# Fitting an antibody to ribosomal protein uS17

Let's begin with an arginine. It sits in the tail of our target, the bacterial small ribosomal subunit protein uS17, where several VL residues of our starting antibody Fv gather around it.

Here is the target: MREGGPVLKKADKQKQRRRPKQGRVVKKSGDKSILIEVVRREKHPMYGKIIKKRKKFMVHDEENKAQIGDAVTFIESRPISKKKRWKLLSISRVRNS

And here is the starting design: VH: QVQLVQSGAEVKKPGSSVKVSCKASGGSFINNAISWVRQAPGQGLEWMGWIPTGFGKTNYAQKFQGRVIITADESSNTAYMELNSLKSEDTAVYYCAKYEELLTLTGGRTTYELRDIWGQGTMVTVSS VL: DIVLTQTPLSLPVSLGDQASISCRSSQSLLDSDGNYYFHWYLQKPGQSPKLLIYKVSNRASGVPDRFSGSGSGTDFTLKISRVEAEDLGVYFCSQFLTPKNLTFGAGTKLELK

Modelled complex:
Amino acid sequence: MREGGPVLKKADKQKQRRRPKQGRVVKKSGDKSILIEVVRREKHPMYGKIIKKRKKFMVHDEENKAQIGDAVTFIESRPISKKKRWKLLSISRVRNS
Amino acid sequence: QVQLVQSGAEVKKPGSSVKVSCKASGGSFINNAISWVRQAPGQGLEWMGWIPTGFGKTNYAQKFQGRVIITADESSNTAYMELNSLKSEDTAVYYCAKYEELLTLTGGRTTYELRDIWGQGTMVTVSS
Amino acid sequence: DIVLTQTPLSLPVSLGDQASISCRSSQSLLDSDGNYYFHWYLQKPGQSPKLLIYKVSNRASGVPDRFSGSGSGTDFTLKISRVEAEDLGVYFCSQFLTPKNLTFGAGTKLELK
Repeated sequence: MREGGPVLKKADKQKQRRRPKQGRVVKKSGDKSILIEVVRREKHPMYGKIIKKRKKFMVHDEENKAQIGDAVTFIESRPISKKKRWKLLSISRVRNS
Repeated sequence: QVQLVQSGAEVKKPGSSVKVSCKASGGSFINNAISWVRQAPGQGLEWMGWIPTGFGKTNYAQKFQGRVIITADESSNTAYMELNSLKSEDTAVYYCAKYEELLTLTGGRTTYELRDIWGQGTMVTVSS
Repeated sequence: DIVLTQTPLSLPVSLGDQASISCRSSQSLLDSDGNYYFHWYLQKPGQSPKLLIYKVSNRASGVPDRFSGSGSGTDFTLKISRVEAEDLGVYFCSQFLTPKNLTFGAGTKLELK
């Protein structure tokens, strides 16, 4: 079976789609701005074991509804500011002490 | 969309242990918190404890402290409840459940929903 | 622990009847955020419990408007305006005032006469 075309072309098309991302709120970065950490699990191509990669996103929270620790979904949007190209879609919260 | 799928029924002898699994599946990865609740035949619901999967610590109901171990494996989206030193009184259906507040911020509208998501239950029978 | 006392424990009805179930808490369920963390669940025969009413009076998704909840402080009521066959089962009240202490009432079995 032959492998398909260049992986870069497929990856570029996927990056252009508006796909919701999931992560946790790790910091409130001022008014209407939150920092969200996304943890991605990947199999290392050489060693074969699962590794964790962490990426942080600056996300717009128009009504300041998010709290640190919330599980959230967010999506790419038109730039709200120079650093904010993401907006909050939903918050999933569990009462903790 | 999100489902909690539990391991199958078990028959155990007194004095042994049981470990029930609860896998989160569906359109998204869920690991906020998992609660464990049991129901003896013909009886009401009894909370056993829960594991938060971000902040906080695992908590057990006093009745089960020292006999129950609740854990989670993030890599497999699976929570576990292990109950030791089983007695006939431990015969019950064991449920995992997720309790969450969901705020949806679509189009400048905020909607609020409280959800409990329950597994299908796992019957554990303890008999000699 | 917070004790929830349900009455009645058994409620025989005919289809089309109005039904009313009470739940009393051993202490106020009002949180400092102004919410009552008090909920109702229905467990139909052979099924897992399912959220019916949350925070006293809010119907969960897909719950018909014949179900209503009310109450405050320590006293709460669930009403069904016209009982249908699909409403039969066991109703549990619950409280989740603190995340470390979830408790349930003993249940009220809604069954046909």

Every structure and binding outcome we discuss comes from prediction, with nothing measured. Numbering runs sequentially along each chain. Antibody residues carry VH or VL, and the rest belong to the target.

Our arginine is Arg95. Just before it, CDR-H3 pairs backbone to backbone with the strand from Leu88 to Arg93. A script picks the substitutions, and we compare each design with the current lead, initially the starting design.

## VH isoleucine 30 to leucine, VH threonine 106 to aspartate, VL leucine 102 to tyrosine

VH Thr106 grazes Leu89, while the other two make no lasting contact. This design is predicted to bind more weakly. No reliable pose emerges, so we can only guess that a charge beside greasy Leu89 is unwelcome.

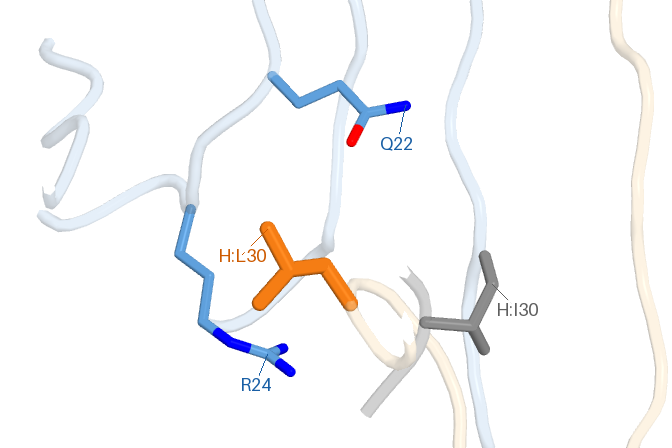
VH isoleucine 30 to leucine, overlaid on the lead's pose near Gln22 and Arg24, with the old side chain gray, the new orange and target residues blue. Each close-up shows one of several predicted models, with close polar atoms joined by dashes; the description keeps to bonds found in a majority of the models.

## VH alanine 33 to valine, VH leucine 103 to phenylalanine, VL tyrosine 37 to glutamine

VH Ala33 rests against Val94, VH Leu103 meets Ile91 through both backbone and side chain, and VL Tyr37 lies against Arg95. Predicted affinity falls. The pose is uncertain, but crowding on VH or losing the ring beside Arg95 could be responsible.

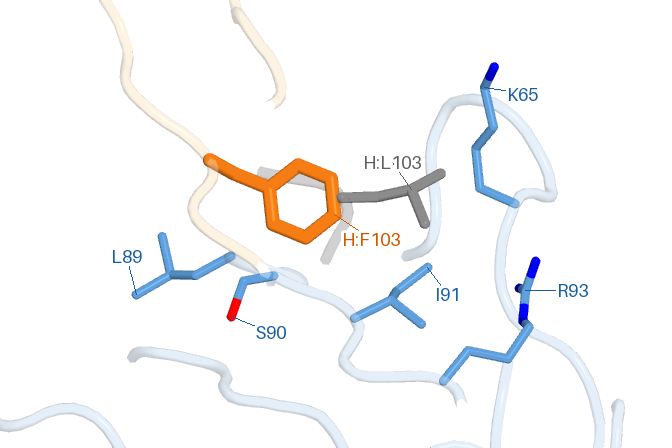
VH leucine 103 to phenylalanine, overlaid on the lead's pose near Ile91 and Arg93.

## VH glutamate 101 to aspartate, VH threonine 104 to glycine, VH leucine 105 to phenylalanine

VH Glu101 pairs with Arg93's backbone and leans on that residue. VH Thr104 brushes Leu89 and Ser90, while VH Leu105 nestles against Leu88 and Leu89, bonding to the latter's backbone. The prediction is weaker binding, without a dependable pose. Glycine may loosen the paired strand, though we cannot separate the substitutions.

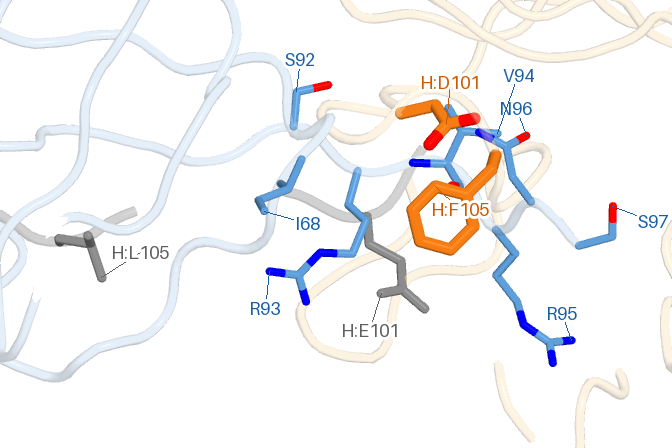
VH leucine 105 to phenylalanine and glutamate 101 to aspartate, overlaid on the lead's pose with Ser92 through Ser97.

## VH alanine 33 to serine, VH threonine 53 to serine, VH glutamate 100 to aspartate

VH Ala33 touches Val94, VH Thr53 skims Arg24, and VH Glu100 hydrogen-bonds to Ser92. Predicted affinity falls sharply, and the pose is unresolved. Perhaps serine is too polar for Val94, or aspartate too short for Ser92.

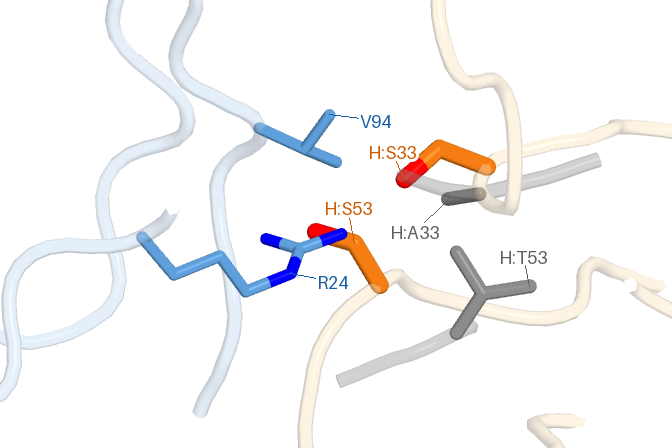
VH alanine 33 and threonine 53 to serine, overlaid on the lead's pose near Arg24 and Val94.

## VH glycine 54 to phenylalanine, VH phenylalanine 55 to tyrosine, VH leucine 103 to isoleucine

In CDR-H2, VH Gly54 hardly reaches Arg24, and VH Phe55 sits against Gly69. VH Leu103 holds Ile91. This design is predicted to bind more tightly and becomes the current lead.

VH Phe54 now lies against Arg24, and VH Ile103 keeps the hold on Ile91. VH Tyr55 has no stable contact, and VL Pro99 leaves Asn96. Aromatic rings suit arginine's flat, charged end, and β-branched residues favor strands, so either may help.

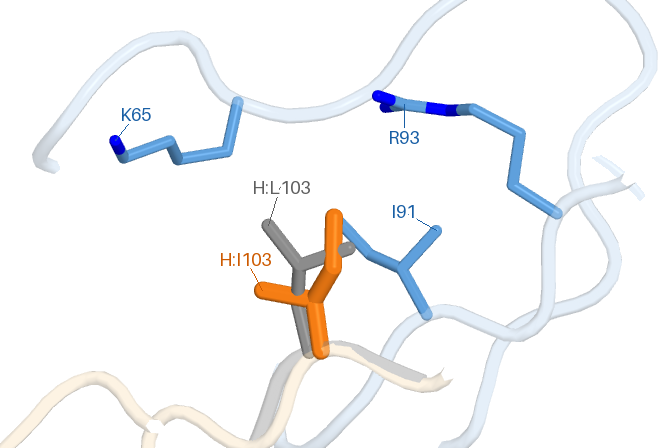
VH leucine 103 to isoleucine, with Lys65, Ile91 and Arg93.

## VH isoleucine 30 to leucine, VL tyrosine 37 to tryptophan, VL phenylalanine 38 to leucine

Only VL Tyr37 engages the target here, touching and hydrogen-bonding to Arg95. Predicted affinity is about unchanged, so we keep the lead.

VL Trp37 still covers Arg95, but the hydrogen bond disappears, as does VL Asp31's salt bridge. VH Leu30 grazes Arg24, VL Leu38 stays clear, and VH Trp50 picks up Asn96. Gains and losses may cancel.

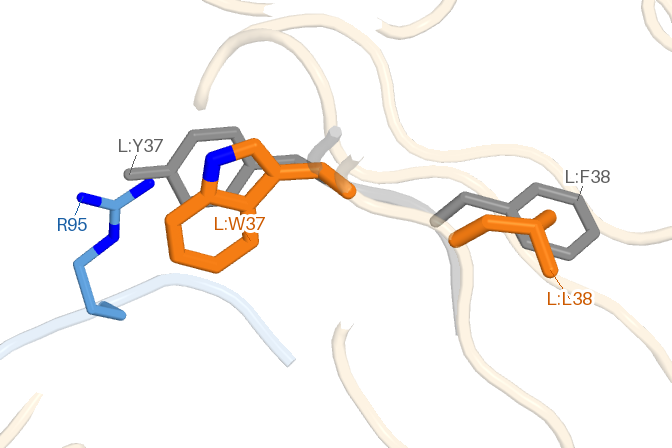
VL tyrosine 37 to tryptophan and phenylalanine 38 to leucine, with Arg95.

## VH glutamate 101 to asparagine, VL tyrosine 37 to tryptophan, VL phenylalanine 96 to tyrosine

VH Glu101 pairs with Arg93, while VL Tyr37 and the backbone of VL Phe96 hydrogen-bond to Arg95. The design is predicted to bind far more weakly, with no trustworthy pose. We just saw tryptophan tolerated, so suspicion falls on the other two, including the loss of an acid near these arginines.

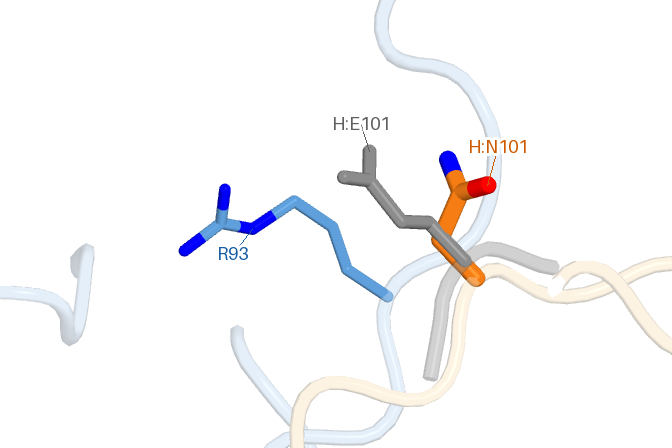
VH glutamate 101 to asparagine, with Arg93.

## VH alanine 33 to proline, VH threonine 110 to serine, VL phenylalanine 96 to tyrosine

The old residues contact Val94, Glu63 and Arg95, respectively, the last two through hydrogen bonds. Predicted affinity falls steeply, and no convincing pose appears. Proline could distort CDR-H1, but VL Tyr96 has now featured in both this setback and the previous one.

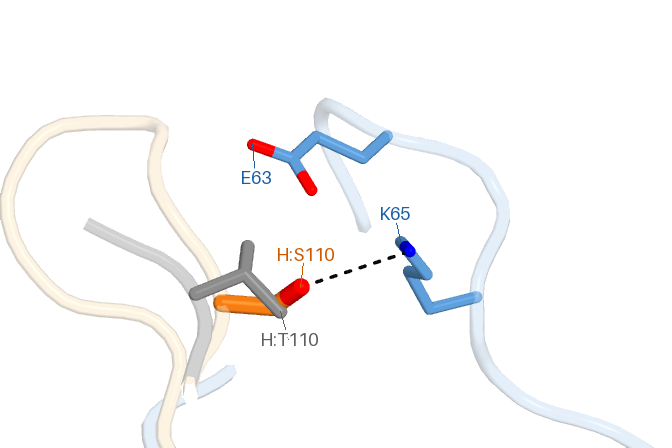
VH threonine 110 to serine, with Glu63 and Lys65.

## VH asparagine 31 to serine, VH tyrosine 99 to histidine, VH leucine 105 to valine

VH Asn31 has a backbone hydrogen bond with Arg24, VH Tyr99 skims Arg93 and Val94, and VH Leu105 grips Leu88 and Leu89. Predicted binding stays about level, and the lead stands.

VH Ser31 only brushes Arg24, VH His99 remains peripheral, and VH Leu102 leaves Ser92. VH Val105 loses the packing yet keeps the backbone bond to Leu89, suggesting that the pairing matters more.

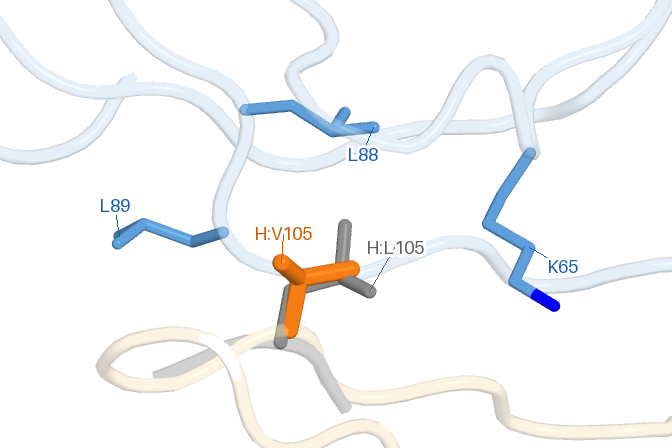
VH leucine 105 to valine, with Lys65, Leu88 and Leu89.

## VH glutamate 100 to phenylalanine, VH isoleucine 103 to valine, VL aspartate 33 to asparagine

VH Glu100 bonds to Ser92, VH Ile103 holds Ile91, and VL Asp33 grazes Arg95. This combination is predicted to bind more weakly.

VH Phe100 touches Ser92 without the hydrogen bond, and VL Asn33 drifts from Arg95. VH Val103 preserves its contacts, VH Leu102 leaves Ser92, and VH Glu74 gains a backbone bond with Arg41. Removing two acids near a basic surface is a plausible cost.

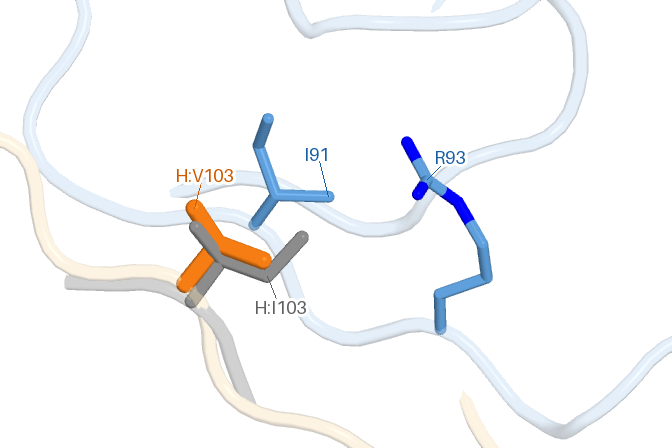
VH isoleucine 103 to valine, with Ile91 and Arg93.

## VH tyrosine 99 to phenylalanine, VH leucine 105 to isoleucine, VH threonine 110 to serine

VH Tyr99 skirts Arg93 and Val94, VH Leu105 meets Leu88 and Leu89, and VH Thr110 bonds to Glu63. Predicted affinity rises, and we carry all three forward.

VH Ile105 and VH Ser110 retain those contacts, while VH Phe99 also brushes Arg95. VH Trp50 gains Asn96 as VH Leu102 leaves Ser92. These small shifts don't clearly explain the gain, though isoleucine may steady the strand while still reaching both leucines.

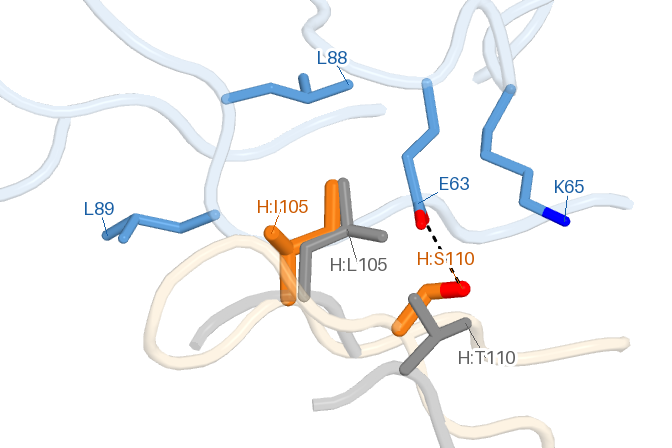
VH leucine 105 to isoleucine and threonine 110 to serine, with Glu63, Lys65, Leu88 and Leu89.

## VH serine 28 to histidine, VH asparagine 31 to valine, VL aspartate 31 to glutamate

VH Ser28 grazes Gln22, VH Asn31 lightly touches Ala71 and Ser92 through Val94, and VL Asp31 forms a salt bridge with Arg95. Here predicted affinity falls.

VH His28 settles against Gln22, but VH Val31 and VL Glu31 both disengage, and VL Leu97 loses its backbone bond to Arg95. Keeping the charge seems insufficient when the acid's length changes.

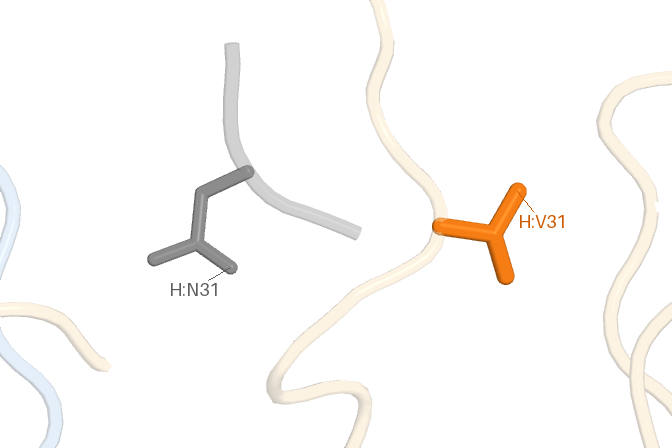
VH asparagine 31 to valine, with the old binder overlaid on the new pose and no target residue near enough to draw.

## VH phenylalanine 29 to tyrosine, VH asparagine 31 to histidine, VH glutamate 101 to isoleucine

VH Phe29 brushes Gln22, and VH Asn31 has those same light contacts. In this lead, VH Glu101 adds a salt bridge to its pairing with Arg93. We get much weaker predicted binding.

VH Tyr29 meets Gly23, and VH His31 skims Arg24. VH Ile101 keeps the backbone bond but shifts its packing to Arg95, which loses its bond with VL Leu97. The missing salt bridge is a likely contributor.

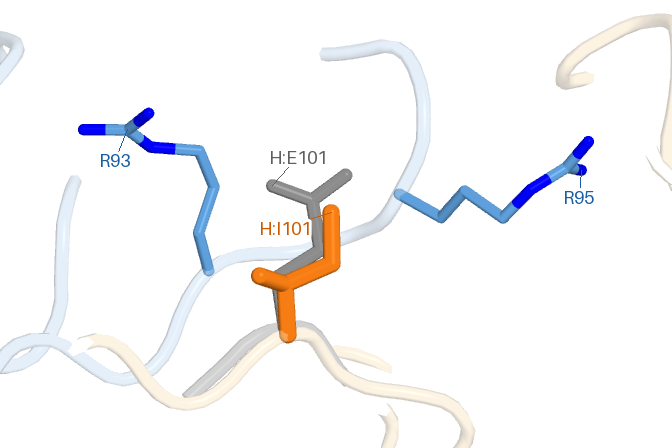
VH glutamate 101 to isoleucine, with Arg93 and Arg95.

## VH phenylalanine 99 to tryptophan, VH glutamate 100 to aspartate, VH isoleucine 103 to proline

VH Phe99 skims Arg93 through Arg95, VH Glu100 bonds to Ser92, and VH Ile103 pairs with Ile91. Predicted affinity falls a long way, leaving no credible pose. Proline lacks the amide hydrogen used in strand pairing, although VH Asp100 also appeared in an earlier large drop.

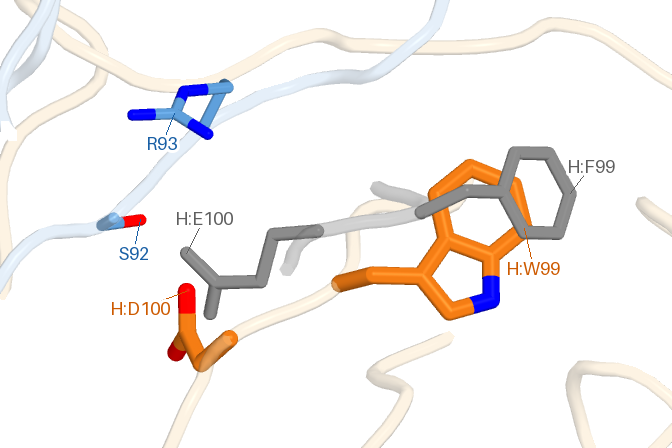
VH phenylalanine 99 to tryptophan and glutamate 100 to aspartate, overlaid on the lead's pose near Ser92 and Arg93.

## VH phenylalanine 29 to leucine, VL tyrosine 37 to tryptophan, VL leucine 102 to tyrosine

VH Phe29 grazes Gln22, VL Tyr37 lies against Arg95, and VL Leu102 has no lasting contact. This design is predicted to bind more tightly and takes the lead.

VH Leu29 stays clear of the target, VL Trp37 covers Arg95, and VL Tyr102 just reaches it. More aromatic surface around the arginine may help, but both VL substitutions also appeared in weaker designs, so context seems to matter.

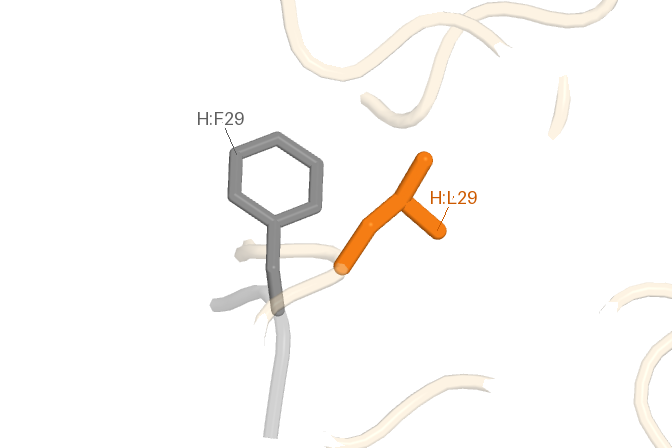
VH phenylalanine 29 to leucine, with no target residue near enough to draw.

## What uS17 asks of a binder

That last design is our best, with a confidently modelled interface and far tighter predicted binding than the start.

Here is its sequence: VH: QVQLVQSGAEVKKPGSSVKVSCKASGGSLINNAISWVRQAPGQGLEWMGWIPTFYGKTNYAQKFQGRVIITADESSNTAYMELNSLKSEDTAVYYCAKFEELITITGGRSTYELRDIWGQGTMVTVSS VL: DIVLTQTPLSLPVSLGDQASISCRSSQSLLDSDGNYWFHWYLQKPGQSPKLLIYKVSNRASGVPDRFSGSGSGTDFTLKISRVEAEDLGVYFCSQFLTPKNYTFGAGTKLELK

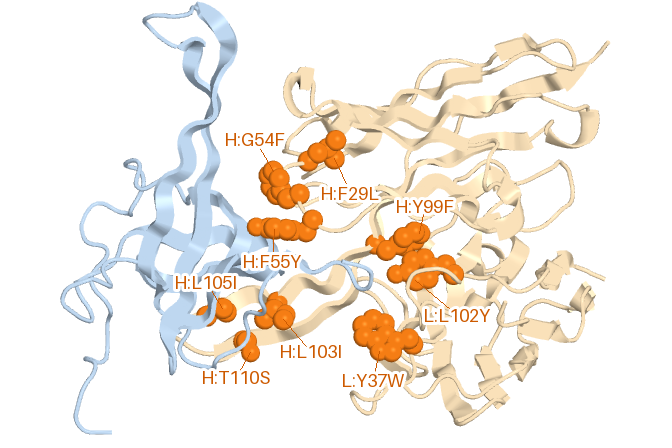
The final complex, with the target pale blue, the binder pale orange and side chains changed from the start as orange spheres.

The predictions favor a CDR-H3 that pairs with Leu89, Ile91 and Arg93, using isoleucines at VH 103 and 105 for the hydrophobic contacts. They favor glutamates at VH 100 and 101 for Ser92 and Arg93, and a small hydroxyl at VH 110 for Glu63. VH Ala33 and VH Trp50 cradle Val94, rings at VH 54 and 55 meet Arg24, and framework VH Glu74 bridges to Lys52.

Around Arg95, they favor an aromatic at VL 37, aspartate at VL 31, and backbone hydrogen bonds from VL Phe96 and VL Leu97.

Because substitutions always came in groups, the cautions are inferences. The predictions argue against replacing VH Ala33 or either CDR-H3 glutamate, putting tyrosine at VL 96, or placing proline or bulky rings at VH 103 and a bulky ring at VH 105.